Nanobody mutations against the ribonuclease P protein component

The nanobody discussed here covers a patch of the ribonuclease P protein component from Actinomycetota that comprises one face of a helix, the neighboring strands and their adjoining loops. Any effect on binding described below, like every structure, is predicted by computation and has not been measured.

Target sequence: MIDSIRYRWEFAQLRSDGQYRRSGPIGLRWIRDGELPAPRVAFAIGKGVGNAVQRNRIRRRLRELLRSFDQHEQIVPGRYLFIVSQQATTSSFDDLRTHLSRLIGSE

Starting nanobody sequence: EVQLVESGGGLVQTGGSLRLSCTASGSISSFSSMGWYRQVPGTQYELVAGILSDGELIYEDSVKGRFTISRDNAKNTLYLQMNSLKPEDTGMYYCAGYKSSTNTLSWGQGTQVTVSS

In silico complex, binder last:
Amino acid sequence: MIDSIRYRWEFAQLRSDGQYRRSGPIGLRWIRDGELPAPRVAFAIGKGVGNAVQRNRIRRRLRELLRSFDQHEQIVPGRYLFIVSQQATTSSFDDLRTHLSRLIGSE
Amino acid sequence: EVQLVESGGGLVQTGGSLRLSCTASGSISSFSSMGWYRQVPGTQYELVAGILSDGELIYEDSVKGRFTISRDNAKNTLYLQMNSLKPEDTGMYYCAGYKSSTNTLSWGQGTQVTVSS
């Protein structure tokens, strides 16, 4: 079960606080929060990453991968902001899986 | 491990005021940012007011001009002054602080605020 980050304050907190990680074309800012019933995620995909079709496609692919990781209980409760660069639109699904696994796991 | 304890909640009539306090068992300055959150049963919690690590203040739109967050390091306490209270302000109020060392939010136990019409 994956929820979405929705509120302005959540984004402000992640930009001010939290840890930063990067794997290839994907950056991550995240904070642990054991009081959340499920992980909350959002994607920062700027206009420079691609057109609307490309941006929606990468958002959909990343969310599907995250749902799969969550089904195997691989995402601790917290807030996760994924920052997407242009190269993500040309990455394979398997490459994106590998990058996300590194960002949310301990490998 | 720093514990946070809220106090100052209670029953108040519409238009009334309360001041919430959040006292840390250790140094409150160990938190880079802090905030007050509220929850109505059956809903998710939401930020009411926060002090970010650079000192910027954030307020939920519905409380702007009525609530004031402040932090007194000498008294080891975070405050929320709540004026012109409305029934929709009713809820459990929590203090929370972010610790960079553990990359986690630390939460208090909560204090109940009930605003009657």
């Amino acid at each position: 079960m994956i929820d979405s980050i929705r509120y302005r304050w959540e984004f402000a907190q992640l930009r001010s606080d939290g840890q930063y990680r990067r794997s290839g074309p994907i950056g991550l800012r995240w904070i642990r929060d054991g009081e959340l019933p499920a992980p909350r995620v959002a994607f920062a995909i700027g206009k420079g990453v691609g057109n609307a079709v490309q941006r929606n496609r990468i958002r959909r692919r990343l969310r599907e991968l995250l749902r799969s990781f969550d089904q195997h209980e691989q995402i601790v409760p917290g807030r996760y902001l994924f920052i997407v660069s242009q190269q993500a639109t040309t990455s394979s699904f398997d490459d994106l899986r590998t990058h996300l696994s590194r960002l949310i796991g301990s490998e | 491990e720093v514990q946070l304890v809220e106090s100052g909640g209670g029953l108040v009539q519409t238009g009334g005021s309360l001041r919430l306090s959040c006292t840390a068992s250790g140094s409150i300055s160990s938190f880079s940012s802090m905030g007050w959150y509220r929850q109505v049963p059956g809903t998710q919690y939401e930020l009411v007011a926060g002090i970010l690590s650079d000192g910027e203040l954030i307020y939920e739109d519905s409380v702007k001009g009525r609530f004031t967050i402040s932090r007194d390091n000498a008294k080891n306490t975070l405050y929320l002054q709540m004026n012109s209270l409305k029934p929709e302000d009713t809820g459990m109020y929590y203090c929370a602080g972010y610790k960079s060392s553990t990359n986690t939010l630390s939460w208090g136990q909560g204090t109940q605020v009930t605003v009657s019409s």

Residues are numbered sequentially along each chain, without an antibody numbering scheme. In the starting model, the binder's framework residues Tyr37 and Leu47 lie against target Trp9, while its CDR1 and CDR2 loops meet Ser16 and Asp17 farther along the target helix. CDR3 runs beside the target strand containing Trp30, Ile31 and Arg32, and binder Trp107 reaches target Asp33 and Glu35 in the following loop. Each design is made from, and compared with, the best one so far, called the template.

1. Is predicted binding enhanced by mutating binder Leu52 to Phe? No, it is diminished. Leu52, in CDR2, rests against target Ser16, and the larger ring spreads over Ala12 and Gln13 of the same helix as well. Elsewhere, binder Asn103 loses its hydrogen bonds to the backbone of target Gln19 and Trp30, and binder Leu105 loses its backbone bond to target Arg32. These losses may outweigh the gains, which include a salt bridge from binder Asp61 to target Arg8. The starting nanobody remains the template.

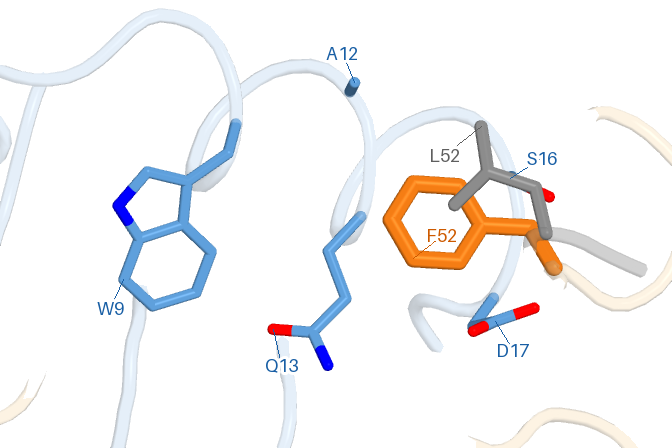
Binder Leu52 to Phe is shown with the old side chain in gray, the new one in orange, and target Trp9, Ala12, Gln13, Ser16 and Asp17 in blue. These views use one predicted model apiece and draw its polar contacts as dashes; the discussion ignores those that don't recur across predictions.

2. Does mutating binder Thr104 to His weaken the interaction with the target? Yes, the modelled interaction is far weaker. Thr104, in CDR3, sits against target Arg32, whereas histidine only grazes it. Its neighbors suffer too: Asn103 no longer bonds to the backbone of target Gln19 and Trp30, nor Leu105 to that of Arg32. Threonine branches close to the backbone and suits extended chains, so it may help hold this stretch in line with the target strand. Thr104 stays.

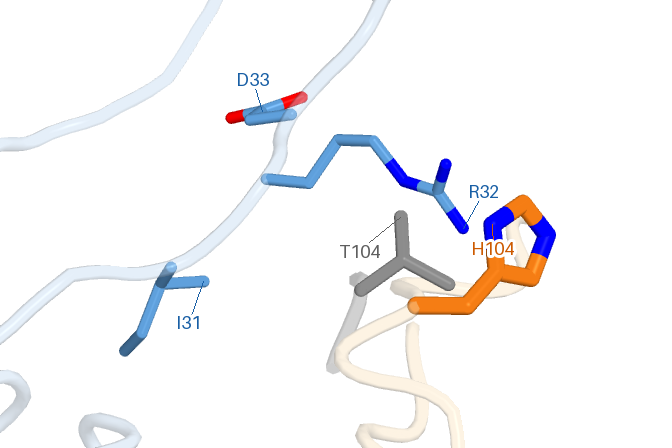
Binder Thr104 to His appears beside target Ile31, Arg32 and Asp33.

3. Would changing Leu105 to Gln give a better binder than the template? No, it is predicted to give a much worse one. Both side chains lie against target Asp33, but with glutamine this CDR3 position loses its backbone hydrogen bond to target Arg32. Binder Asn103 also lets go of the backbone of target Gln19, Trp30 and Arg32. The cost probably comes from CDR3 loosening in this particular template, since glutamine has the same backbone groups to offer as leucine. The mutation is dropped.

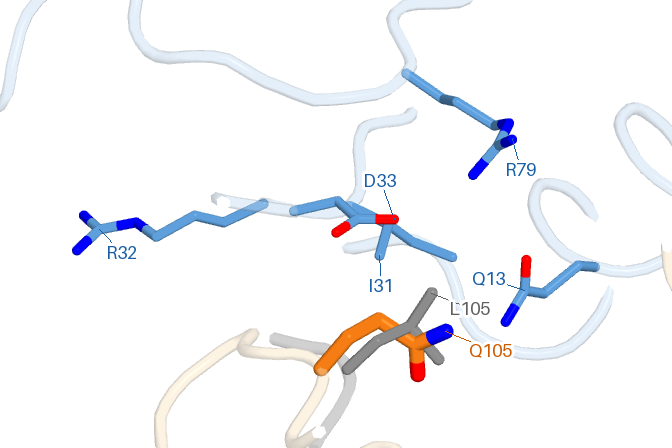
Binder Leu105 to Gln is drawn with target Gln13, Ile31, Arg32, Asp33 and Arg79.

4. Is binding enhanced in the design that changes binder Lys99 to Leu? Yes, computed binding is enhanced. Neither residue at this CDR3 position keeps a lasting contact with the target, so the benefit appears indirect. Binder Ser32 gains a hydrogen bond to target Asp17, and binder Leu52 now meets target Ala12 and Gln13. Replacing a flexible, charged side chain with a hydrophobic one may help the loops settle against the helix. This design becomes the template.

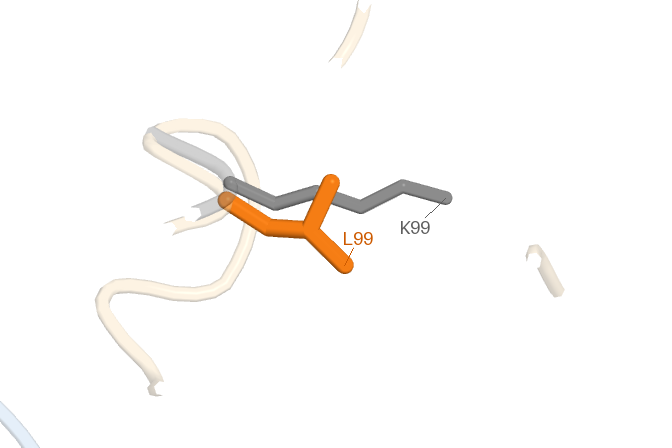
Binder Lys99 to Leu is shown with no target residue near enough to draw.

5. Do the binder mutations Ile51 to Pro and Leu105 to Lys together weaken the interaction? Yes, they are predicted to weaken it greatly. In the template, Ile51 in CDR2 has no stable target contact, while Leu105 pairs with the backbone of target Arg32 and touches Asp33. The new design cannot be placed reliably on the target, so contacts offer no explanation. Proline removes a backbone hydrogen bond donor and could disturb the nanobody's fold, but its effect cannot be separated from that of lysine. Neither is kept.

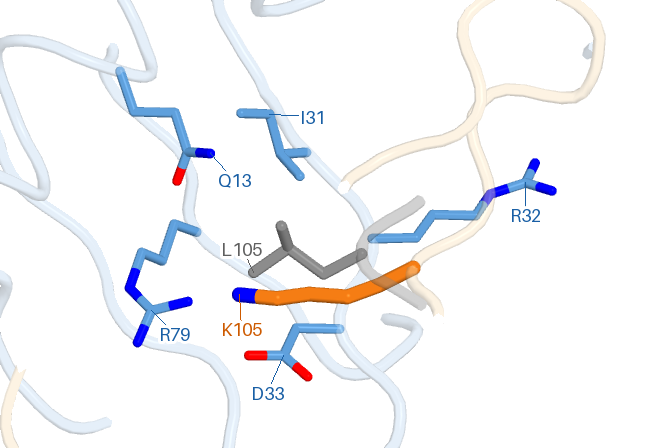
Binder Leu105 to Lys is overlaid on the earlier design's pose, near target Gln13, Ile31, Arg32, Asp33 and Arg79.

6. Would a nanobody carrying Tyr98 to Asp be a better binder? No, it is expected to be far worse. Tyr98, in CDR3, lies against target Asp17 and Ile31, while aspartate finds no lasting partner. The binder shifts, and its Ser32 loses a hydrogen bond to target Asp17, while its Ser33 and Leu52 lose their hold on target Gln13. A likely reason is that a negative charge is repelled by Asp17 and offers nothing to hydrophobic Ile31. The template is unchanged.

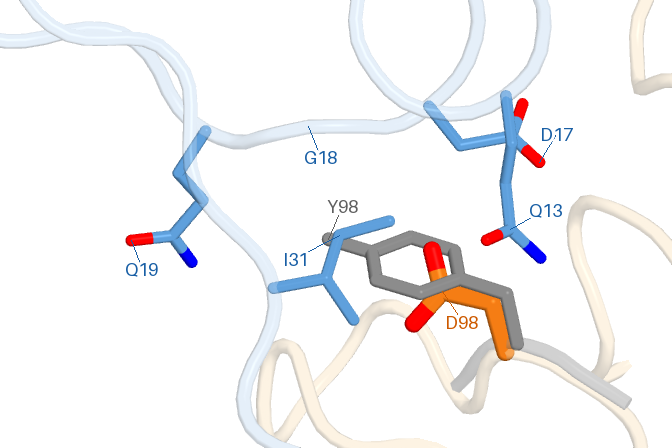
Binder Tyr98 to Asp is shown among target Gln13, Asp17, Gly18, Gln19 and Ile31.

7. Is binding enhanced by mutating binder Tyr98 to Phe? No, predicted binding is diminished. Phenylalanine lacks only the hydroxyl group and still meets target Asp17 and Ile31. The differences lie along the helix: binder Ser33 loses its hydrogen bond to target Gln13, and binder Leu52 draws away from Ala12 and Gln13. In exchange, binder Tyr37 and Ser53 gain bonds to target Gln13 and Ser16, respectively. This mixed trade does not clearly explain the decline, and the mutation is set aside.

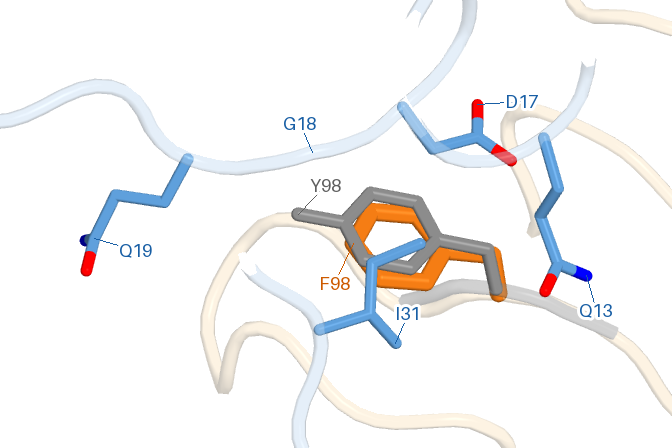
Binder Tyr98 to Phe appears with target Gln13, Asp17, Gly18, Gln19 and Ile31.

8. Does changing binder Tyr98 to Val weaken the interaction? No, the modelled interaction tightens. Valine preserves the contacts with target Asp17 and Ile31 and adds one with Gln13, while binder Thr102 gains a backbone hydrogen bond to target Arg32. The improvement comes despite the loss of the bond from binder Ser33 to target Gln13 and of contacts with target Arg8, including a salt bridge from binder Glu56. A compact, nonpolar side chain seems to fit between helix and strand better than an aromatic ring or a carboxylate. Val98 joins Leu99 in the template.

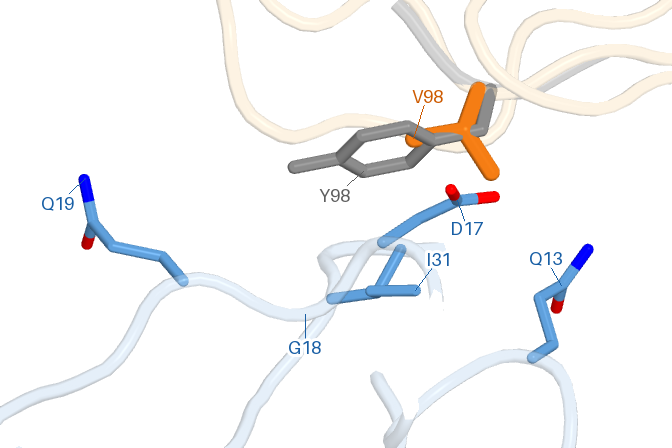
Binder Tyr98 to Val is drawn beside target Gln13, Asp17, Gly18, Gln19 and Ile31.

9. Would combining Asn103 to Lys with Leu105 to Met give a better binder? No, the prediction is for an equivalent one. Lysine gives up asparagine's hydrogen bonds to the backbone of target Gln19 and Trp30, but lies against both residues and bonds to the backbone of target Asp17. Methionine touches target Asp33 as leucine does. Both binder positions keep their backbone pairing with target Arg32, which may be why the substitutions are tolerated. The template retains Asn103 and Leu105.

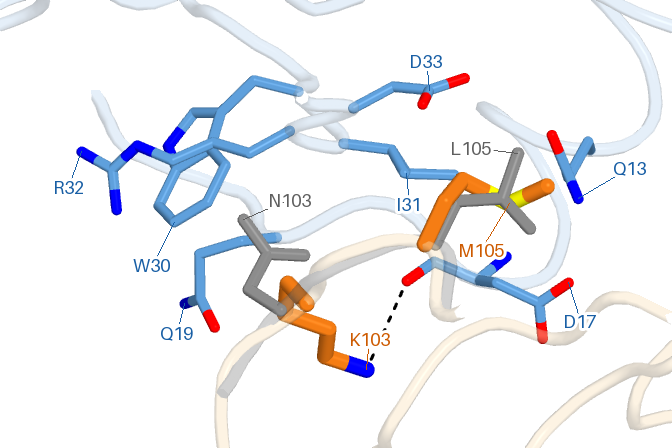
Binder Asn103 to Lys and Leu105 to Met are shown with target residues including Asp17, Gln19, Trp30, Arg32 and Asp33.

10. Is binding enhanced by mutating binder Thr102 to Ser? No, computed binding is essentially unaltered. Thr102, in CDR3, makes a backbone hydrogen bond to target Arg32, whereas serine, smaller by a methyl group, only brushes that residue. Neither the bond nor the methyl group seems to contribute much. Thr102 stays in the template.

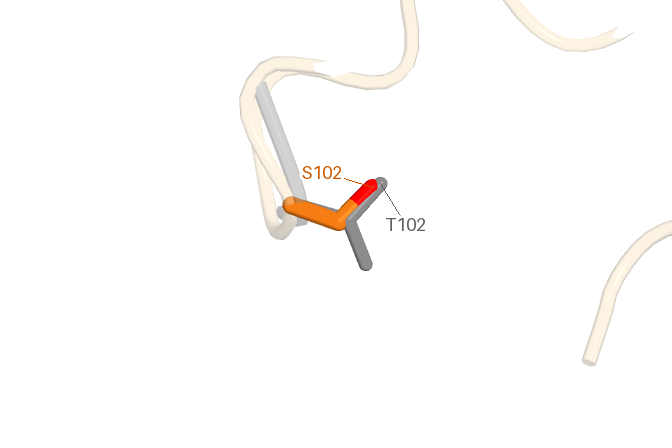
Binder Thr102 to Ser is shown without target residues, none being close enough to draw.

11. Do the binder mutations Ser32 to Lys and Ser100 to Pro weaken the interaction? No, it is predicted to tighten. In CDR1, serine's hydrogen bond to target Asp17 gives way to a lysine lying against that residue. Position 100, in CDR3, has no persistent target contact before or after. A positive charge may suit the acidic Asp17, and proline may stiffen CDR3 in a useful shape, but neither mutation is tested alone, so neither can take the credit. Both enter the template.

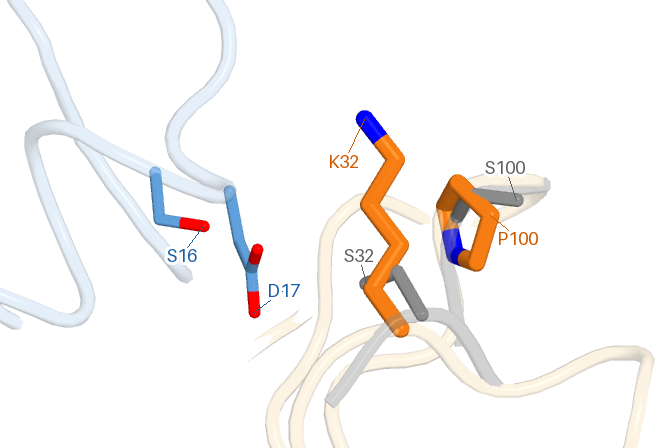
Binder Ser32 to Lys and Ser100 to Pro appear with target Ser16 and Asp17.

12. Would changing Leu105 to Arg make a better binder? No, it is expected to make a far worse one. Arginine keeps the backbone bond to target Arg32 and the contact with Asp33. It even adds a salt bridge to target Asp33, a hydrogen bond to Gln13 and a contact with Trp9. However, it also brings its positive charge close to target Arg79. That repulsion, perhaps with the cost of burying a charged group, plausibly outweighs the new contacts. Leu105 is retained.

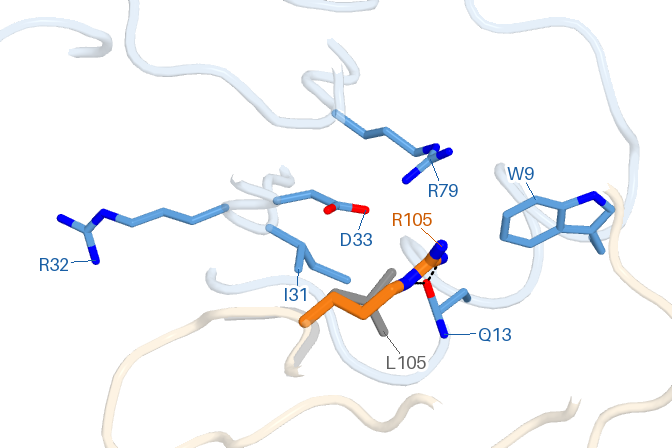
Binder Leu105 to Arg is drawn among target Trp9, Gln13, Ile31, Arg32, Asp33 and Arg79.

13. Is binding enhanced when the binder carries Ile28 to Leu? No, it is essentially unaltered in the prediction. This CDR1 position makes no sustained contact with the target in either form. Exchanging hydrophobic side chains of the same size away from the interface presumably changes little that the target encounters. The template keeps Ile28.

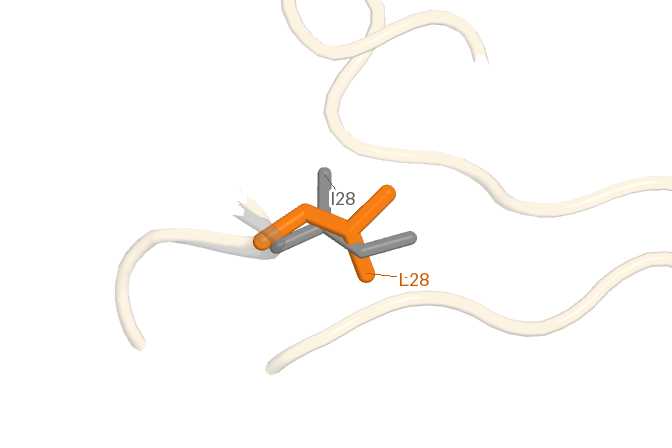
Binder Ile28 to Leu appears with no target residue within drawing distance.

14. Does binder Leu105 to Gln weaken the interaction when made in the current template? No, the modelled interaction is essentially unaffected. Glutamine keeps the contact with target Asp33, adds a hydrogen bond to target Gln13 and, this time, preserves the backbone bond to target Arg32. The same mutation is very costly in design 3, where that pairing breaks. The mutations adopted since may hold CDR3 more securely, a reminder that a substitution's effect depends on its background. With no gain, the template stays as it is.

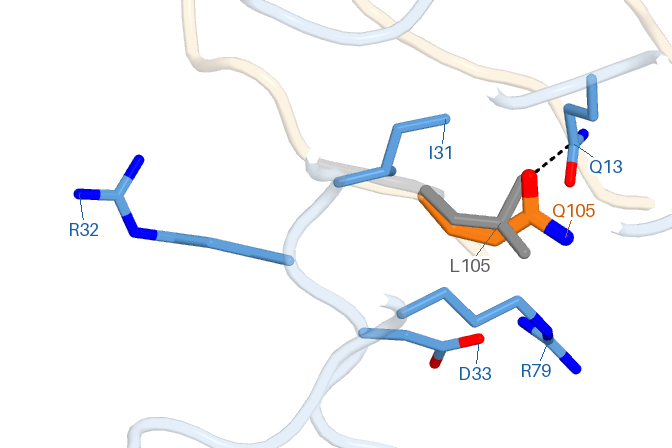
Binder Leu105 to Gln is shown near target Gln13, Ile31, Arg32, Asp33 and Arg79.

15. Would Leu52 to Ile together with Ser53 to Asn yield a better binder? No, the two designs are computed to be about equal. In this template, Leu52 only skims target Ala12 and Gln13, and isoleucine sits more firmly against Ala12. Its CDR2 neighbor Ser53 forms hydrogen bonds to target Ser16 and Asp17, which asparagine scarcely contacts. The gain and loss may cancel, or both may be minor. Neither mutation is carried forward.

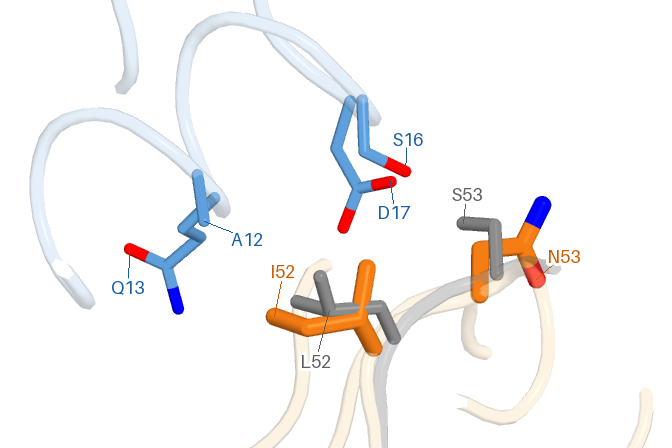
Binder Leu52 to Ile and Ser53 to Asn are drawn with target Ala12, Gln13, Ser16 and Asp17.

16. Is binding enhanced by pairing binder Ser53 to Asn with Thr104 to Pro? No, predicted binding is greatly diminished. Asparagine again forfeits the hydrogen bonds to target Ser16 and Asp17, and proline loses most of threonine's contact with target Arg32. Proline is the likelier cause, since Asn53 is tolerated in design 15 and position 104 lies between residues that pair with the target backbone. Still, neither mutation is isolated, and Ile52 may have compensated in that earlier design. Both are discarded.

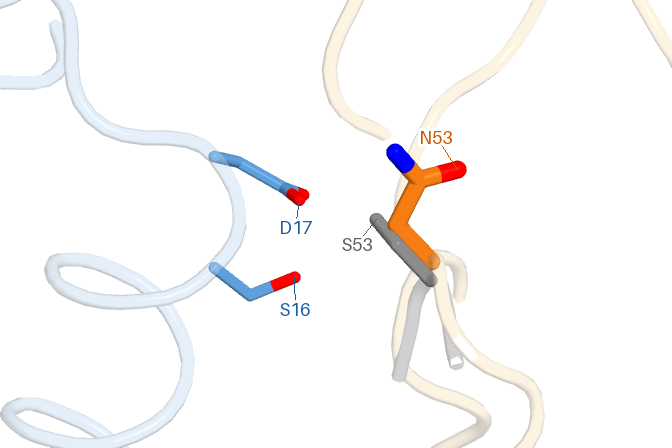
Binder Ser53 to Asn appears beside target Ser16 and Asp17.

The best design overall is design 11, which carries Ser32 to Lys, Tyr98 to Val, Lys99 to Leu and Ser100 to Pro. It is predicted to bind far better than the starting nanobody, and its interface is modelled with confidence.

Final nanobody sequence: EVQLVESGGGLVQTGGSLRLSCTASGSISSFKSMGWYRQVPGTQYELVAGILSDGELIYEDSVKGRFTISRDNAKNTLYLQMNSLKPEDTGMYYCAGVLPSTNTLSWGQGTQVTVSS

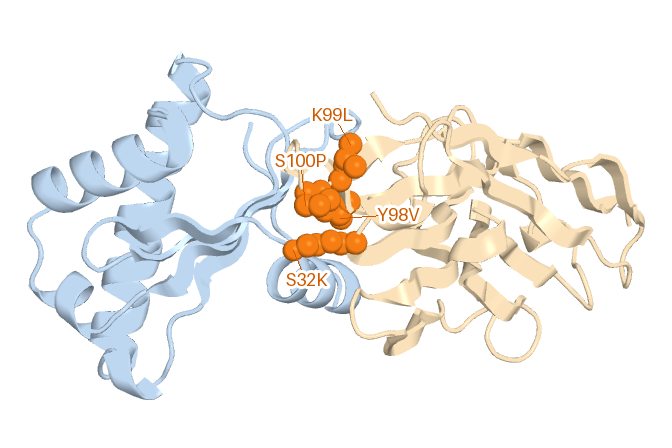
The whole final complex is shown with the target in pale blue, the binder in pale orange and the side chains that differ from the start as orange spheres.

Against this target, the predictions favor a CDR3 whose positions 103 and 105 pair backbone to backbone with target Arg32, with threonine between them at 104. Side chains at 103 and 105 have some freedom, though an uncharged residue such as leucine is the safest choice at 105. At binder position 98, compact, hydrophobic valine suits the surface formed by target Gln13, Asp17 and Ile31. Leucine at 99 helps without a direct contact, and Lys32 and Pro100 are favored as a pair.

The binder's small polar Ser33 and Ser53 supply hydrogen bonds to the target helix. Its Tyr37, Leu47 and Ile58 give target Trp9 a hydrophobic surface, and its Trp107 meets target Asp33 and Glu35, although of these positions only 53 is ever mutated.

The predictions disfavor a negative charge at binder position 98 near target Asp17, arginine at 105 near target Arg79, phenylalanine at 52 or 98, and histidine or probably proline at 104. Extra contacts appear to be worth little when they come with a nearby like charge or loosen the backbone pairing of CDR3.